Side-chain replacements in an antibody against a DUF1905 protein

The target is a bacterial DUF1905 domain-containing protein, or possibly one domain of it: MEWTWVGEIVEWRGPSPHHFVMTPDFVSLALREISPALTYGWGAIPVEVVLGATTFTTSLFPRGHDYAVPLKLAVRSAEGVSLGDRVHIAIRVRT

The starting antibody Fv, numbered sequentially along each chain, is: VH: QVQLQESGPGLVAPSQSLSITCTVSGFSLTKNGVNWVRQPPGKGLEWLGMIKADGSTKYNSALKSRLSISKDNSKSQVFLKMNSLHTDDTARYYCARFGIDGADYWGQGTTVTVSS VL: DIVLTQSPASLSASVGETVTITCRASGNIFSRLAWYQQKQGKSPQLLVYYASNLFDGVPSRFSGSGSGTQYSLKINSLQPDDFGSYYCQHLVDGLTFGGGTKLEIK

A model of the two together, with the target as the first chain:
Amino acid sequence: MEWTWVGEIVEWRGPSPHHFVMTPDFVSLALREISPALTYGWGAIPVEVVLGATTFTTSLFPRGHDYAVPLKLAVRSAEGVSLGDRVHIAIRVRT
Amino acid sequence: QVQLQESGPGLVAPSQSLSITCTVSGFSLTKNGVNWVRQPPGKGLEWLGMIKADGSTKYNSALKSRLSISKDNSKSQVFLKMNSLHTDDTARYYCARFGIDGADYWGQGTTVTVSS
Amino acid sequence: DIVLTQSPASLSASVGETVTITCRASGNIFSRLAWYQQKQGKSPQLLVYYASNLFDGVPSRFSGSGSGTQYSLKINSLQPDDFGSYYCQHLVDGLTFGGGTKLEIK
């Protein structure tokens, strides 16, 4: 249960802005089919993420029909990426 | 256009330290990391380590105790230091830009001979 | 640490032939695999990234495939300029290279 794609780093609108990459349609569909078995009660899906030379863990959050992959500042700084950049990203669902 | 160029000492005695400078142009060291890779004569490529955009480093675990990678963003330079040289450290040393695509641009490499 | 096992270590082929080189990973690398060509006396050059995407300027007779732990580089209709050494590299933790494949003219 793993996927890779190119996505744009976007900002979450709110009092505590966050950065994330949205899942594309083919990933969103696959995650929705399996999400009842994988969530920890709040709709979040635990994943391992690879971005550039950095591997990290986080949880995907549902957003509309898609999921958001959070990108913490430490990860963005390590890879020299910022809002509006298009990045190659890989996720693997953790069980 | 992206370019990288290595500059090193050529000949070094065993037990001494190696210092190599990689000078880059056409990209910012704050946006891309840089790899160090070596190739002993007639042998394959060996990844030594990298420095990421934020200055954090990763090293080949077998060599970590002898390696240090640093950079000067304002001078567009990346530095490799290797301590306690052996004759087995004789190789061609490359720097290469880490893109999200892999090592997408390489320097020409510089040959280092470790000989007593 | 993830280890890449590349095979064959060497092969001989004629111009016009099709060859396949394989790279096996000891653990999942999320298709984060690159292929490089190195001609005698030259620096390596990136051919393929993310297992299957051709780097800019690489001829379409090169193709990469695979996922998980099994990856391949295929070269259709070999040209004289294709002879040299080929390396895979994973881009997950450790960033190590495969042992290389030397492609020689028959």

Every structure and outcome here reflects a computational view of the interface, not a laboratory measurement.

The starting design is the first reference. Its light-chain F30 lies against target E2, A90 and R92, and light-chain R32 against target V50. What happens with F30L and R32E together?

Prediction: The variant ranks far worse and has no reliable docking position. A negative charge may suit the nonpolar V50 poorly, but this pair cannot separate the two replacements.

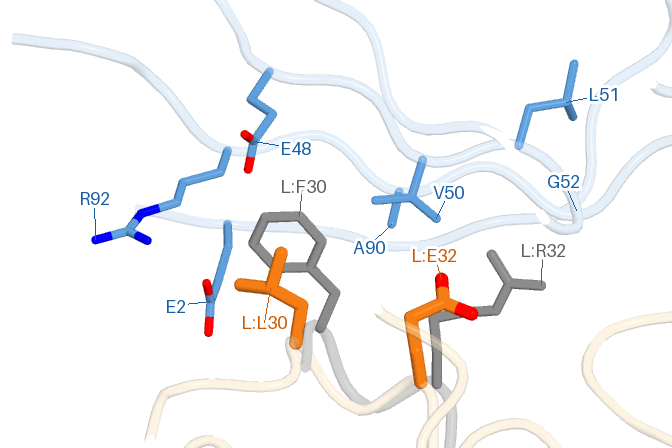
Light-chain F30L and R32E are overlaid on the reference pose near target E2, V50, A90 and R92, with old side chains gray, new ones orange and target residues blue. Throughout, dashed lines are the polar contacts of just the one model drawn; some don't hold up in repeat predictions, and the text doesn't count them.

Heavy-chain K31 forms a salt bridge with target D85 and a hydrogen bond to the target G80 backbone, while light-chain V92 grazes target T55. How do K31T and V92S fare together?

Prediction: The modelled interface deteriorates, and its geometry becomes uncertain. Threonine lacks lysine's charge and reach, a plausible cause, although V92S may contribute.

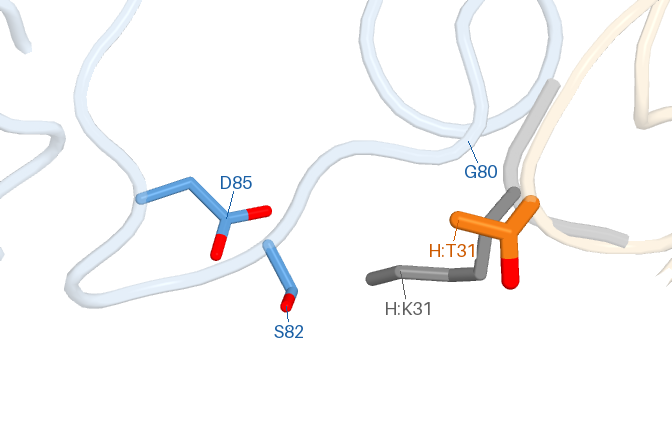
Heavy-chain K31T is shown with target G80, S82 and D85.

Light-chain N28 hydrogen-bonds to target E2, and light-chain R32 meets target V50. What follows from N28Y with R32T?

Prediction: Predicted affinity rises sharply, and this variant becomes the reference. Y28 rests against target E2 and R92, while T32 keeps the V50 contact. The ring may cover those long side chains well, and compact threonine may suit valine, but neither replacement can claim the gain alone.

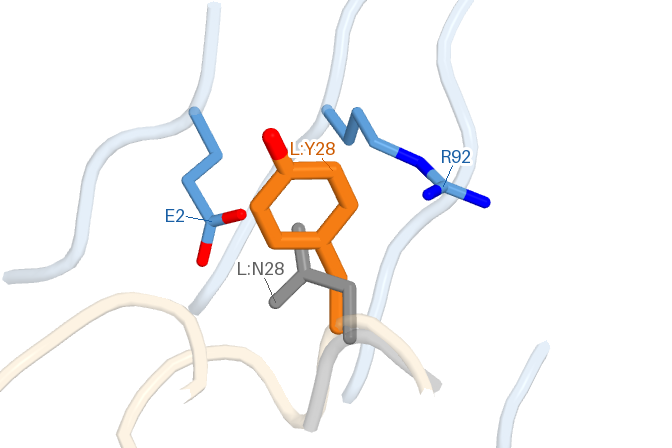
Light-chain N28Y is shown with target E2 and R92.

Light-chain T32 now sits against target V50. What does T32S, which removes a methyl group, do?

Prediction: It is expected to be a much weaker binder. Serine only brushes V50, suggesting that the methyl group supplies important nonpolar contact.

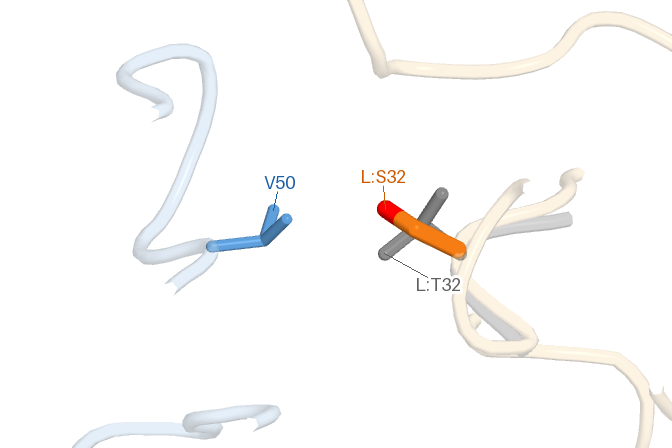
Light-chain T32S is shown with target V50.

In the reference, light-chain F30 contacts target E48, V50, A90, I91 and R92, and light-chain L95 touches target A53. What about F30Y with L95D?

Prediction: The variant ranks far worse, with no dependable placement on the target. Both replacements add polar groups at largely nonpolar contacts, and either could be costly to bury.

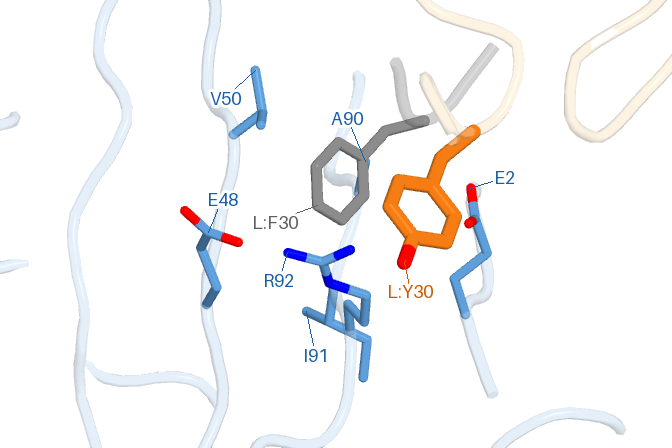
Light-chain F30Y is overlaid on the reference pose beside target E48, V50, A90, I91 and R92.

Light-chain F30 covers that same target patch around V50 and A90. How does F30L fare alone?

Prediction: The modelled interface improves, and the reference now carries L30. Leucine reaches the same target residues, perhaps fitting more comfortably than a rigid ring. This casts suspicion on R32E in the first variant, though the surrounding sequence has since changed.

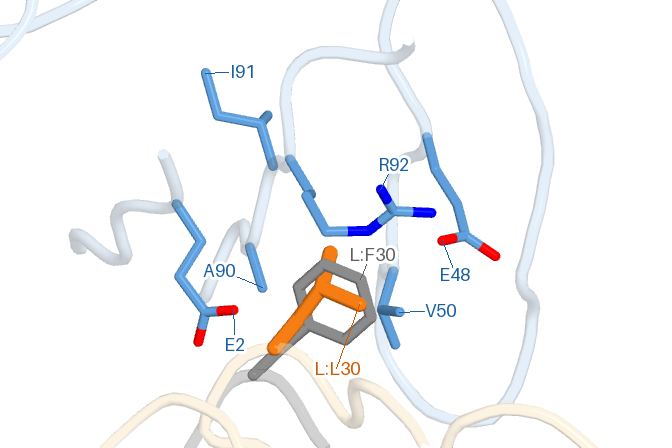
Light-chain F30L is shown with target E48, V50, A90, I91 and R92.

Heavy-chain D54, in CDR-H2, lies against S77 and A78 in a target helix. What is the effect of D54N?

Prediction: The replacement is predicted to weaken binding. Asparagine keeps those contacts and adds hydrogen bonding to S77, but elsewhere light-chain S31 loses a hydrogen bond to target E2. A local gain may come at the cost of the wider fit.

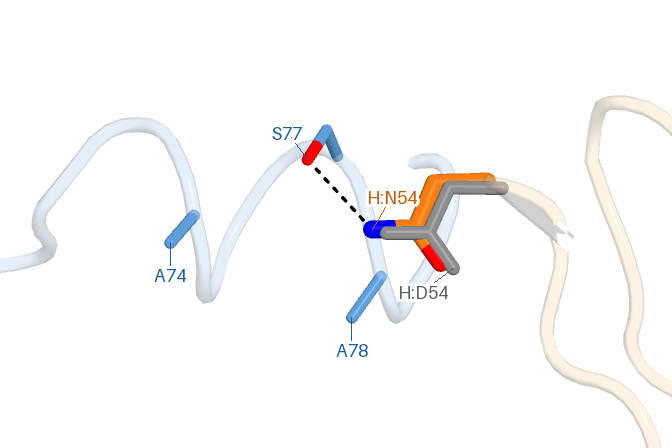
Heavy-chain D54N is shown with target A74, S77 and A78.

With heavy-chain D54 still beside target S77 and A78, how does D54Y compare?

Prediction: Predicted affinity falls steeply, and no trustworthy pose emerges. The ring may crowd the helix. Since similarly sized asparagine also loses ground, aspartate's charge may matter too.

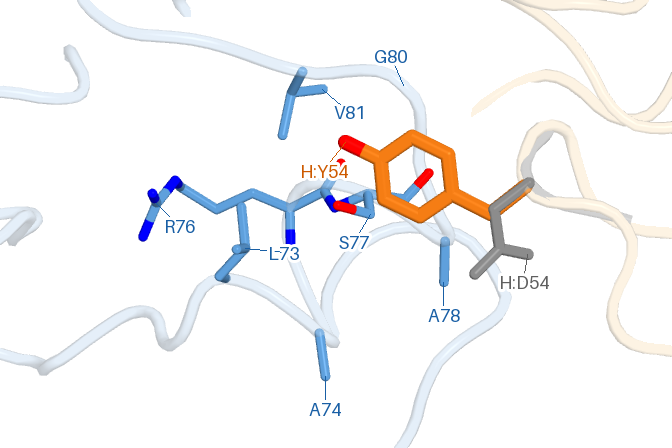
Heavy-chain D54Y is overlaid on the reference pose near target A74, R76, S77 and A78.

Light-chain L30 occupies the target patch around V50 and A90, and light-chain Y50 lies against target T4 and H88. What happens with L30F and Y50E?

Prediction: The pair ranks far worse and cannot be placed with confidence. L30F undoes an earlier gain, but phenylalanine was tolerated before, so exchanging the ring beside H88 for a charge probably adds to the loss.

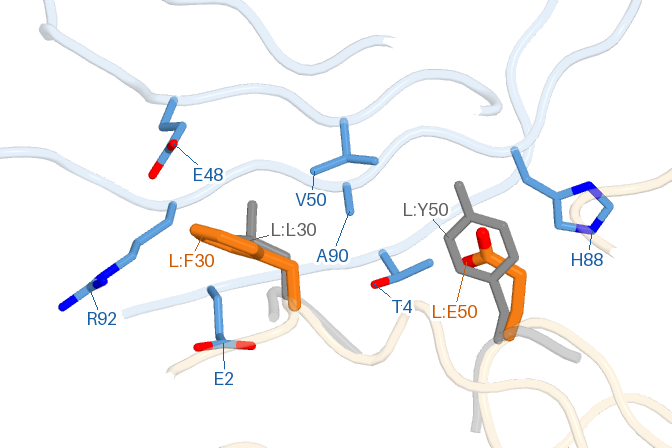
Light-chain L30F and Y50E are shown with target T4, V50, H88 and A90.

Heavy-chain F98, in CDR-H3, rests on the target loop residues G52 and A53. Where does F98V lead?

Prediction: The modelled interface deteriorates greatly, leaving the pose unresolved. Glycine and alanine offer little side-chain surface, so a broad ring may be needed to reach and cover this loop.

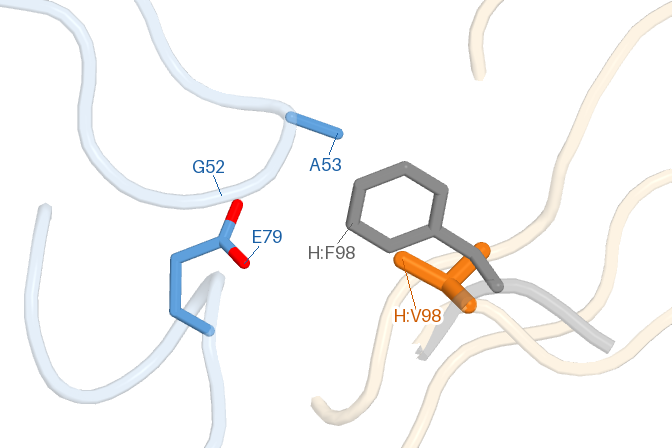
Heavy-chain F98V is shown with target G52, A53 and E79.

Light-chain L30 touches target E48, V50, A90, I91 and R92. What does L30D do there?

Prediction: A much weaker binder is expected, with no settled orientation. Although target R92 could offer a charge partner, aspartate gives up hydrophobic contact and may be repelled by E48.

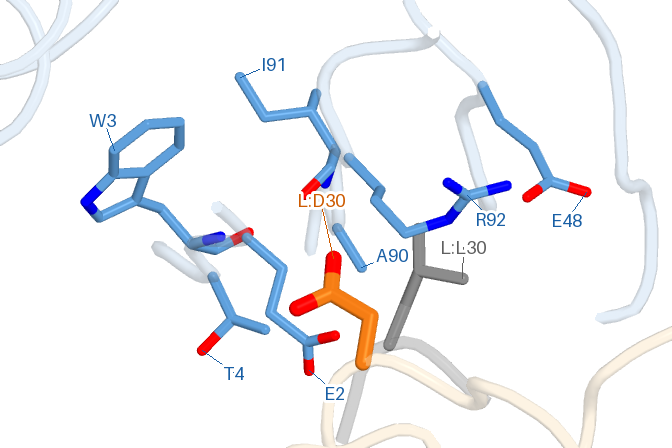
Light-chain L30D is overlaid on the reference pose near target E2, E48, A90, I91 and R92.

Heavy-chain A103, in CDR-H3, makes no consistent contact with the target. How does A103T fare?

Prediction: It ranks better and joins the reference. Threonine makes no consistent target contact either, so the contacts do not explain the gain. An effect on loop shape is possible.

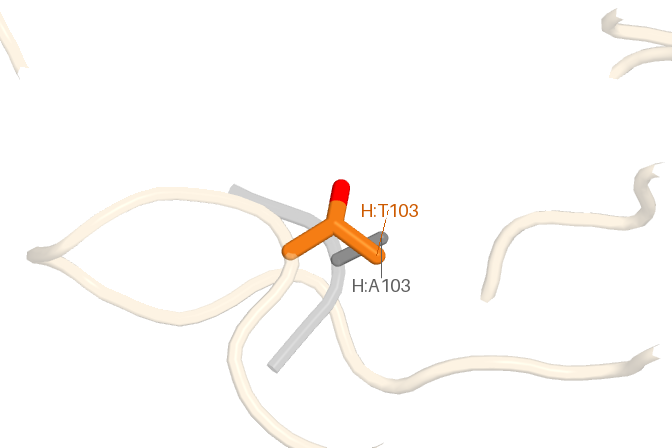
Heavy-chain A103T is shown, with no target residue close enough to draw.

Light-chain Y28 leans on target R92. What happens when Y28F removes its hydroxyl?

Prediction: Predicted affinity is essentially unchanged, and Y28 stays. Phenylalanine keeps the R92 contact, suggesting that the ring provides it and the hydroxyl adds little.

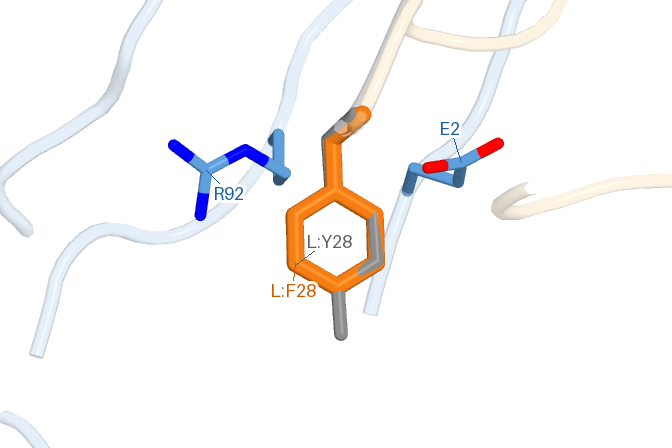
Light-chain Y28F is shown with target E2 and R92.

Heavy-chain I100 contacts target V87, while light-chain V92 skims target E48, V50 and T55. What comes of I100Q with V92R?

Prediction: The variant ranks about level, so the reference is kept. The new arginine lies against E48 and V50 and forms a salt bridge with E48, and the light-chain D93 backbone gains a hydrogen bond to T55. However, Q100 only grazes V87 and its neighbours, and heavy-chain K58 loses its hydrogen bond to the target A53 backbone. Gains and losses may cancel.

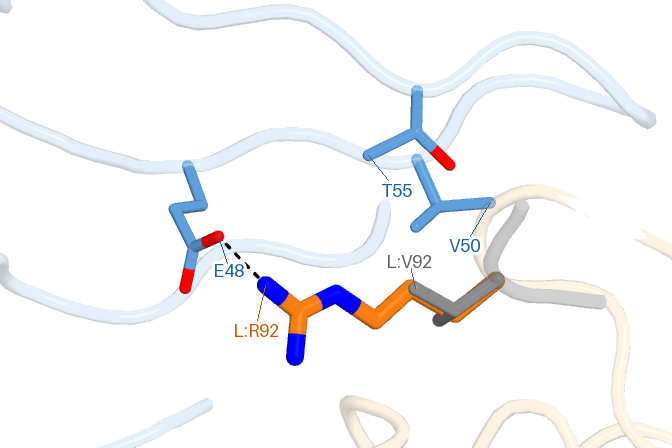
Light-chain V92R is shown with target E48, V50 and T55.

Light-chain L91 makes only glancing contact with target V50, G52, A53 and T55. What does L91F change?

Prediction: The modelled interface is about as good as before, and L91 is retained. The ring touches the same residues just as lightly, so its extra bulk apparently adds no useful contact.

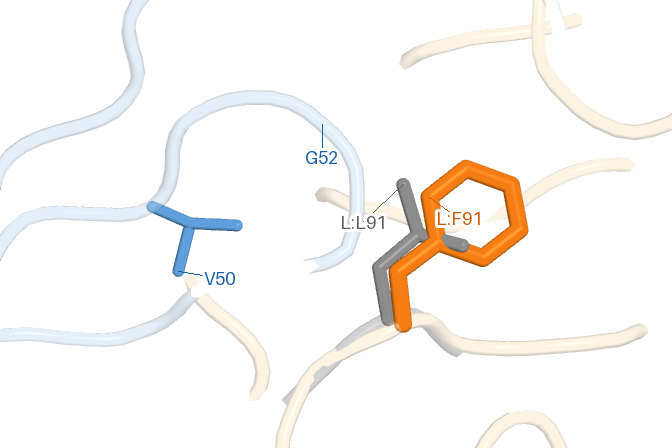
Light-chain L91F is shown with target V50 and G52.

Heavy-chain A53 makes a backbone-to-backbone hydrogen bond with target A78 and touches target E79. How does A53G compare?

Prediction: Predicted affinity falls. The hydrogen bond survives, but the E79 contact disappears with the methyl group, and glycine may also loosen the loop.

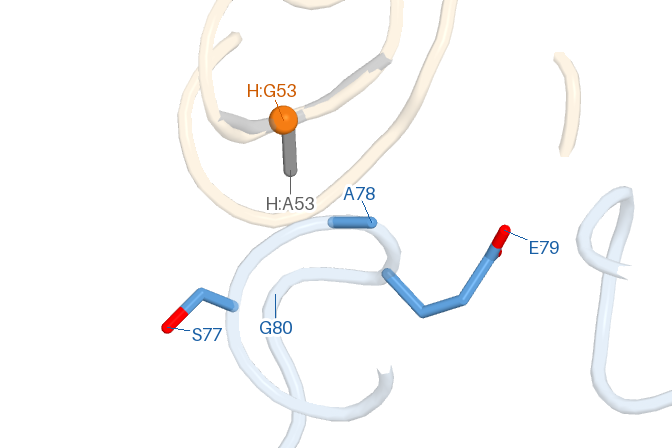
Heavy-chain A53G is shown with target S77, A78, E79 and G80.

The best design overall carries light-chain N28Y, F30L and R32T with heavy-chain A103T. It ranks far better than the start and has a confidently modelled interface: VH: QVQLQESGPGLVAPSQSLSITCTVSGFSLTKNGVNWVRQPPGKGLEWLGMIKADGSTKYNSALKSRLSISKDNSKSQVFLKMNSLHTDDTARYYCARFGIDGTDYWGQGTTVTVSS VL: DIVLTQSPASLSASVGETVTITCRASGYILSTLAWYQQKQGKSPQLLVYYASNLFDGVPSRFSGSGSGTQYSLKINSLQPDDFGSYYCQHLVDGLTFGGGTKLEIK

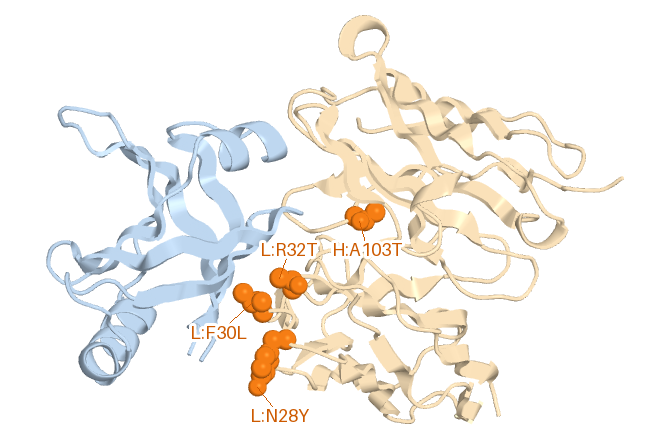
The final complex shows the target in pale blue, the binder in pale orange and the side chains that differ from the start as orange spheres.

Against the target's strands, the predictions favor compact, uncharged packing flanked by rings. That means leucine at light-chain 30 on the patch around target V50 and A90, threonine at light-chain 32 beside V50, and tyrosine or phenylalanine at light-chain 28 against target R92. They also support keeping light-chain Y50 by target H88 and L95 by target A53, although each was changed only in a pair.

On the heavy chain, they favor the F98 ring over target G52 and A53, the small A53 and acidic D54 against the target helix, and T103 away from direct contact. Heavy-chain K31 probably earns its place through target D85. Heavy-chain K52 and K58 hydrogen-bond to the target A53 backbone but are never replaced.

The predictions argue against acidic side chains at the light chain's nonpolar contacts, against bulk at heavy-chain 54, and against trimming light-chain T32 or heavy-chain A53 or F98. A new hydrogen bond or salt bridge need not raise predicted affinity when contacts elsewhere are lost.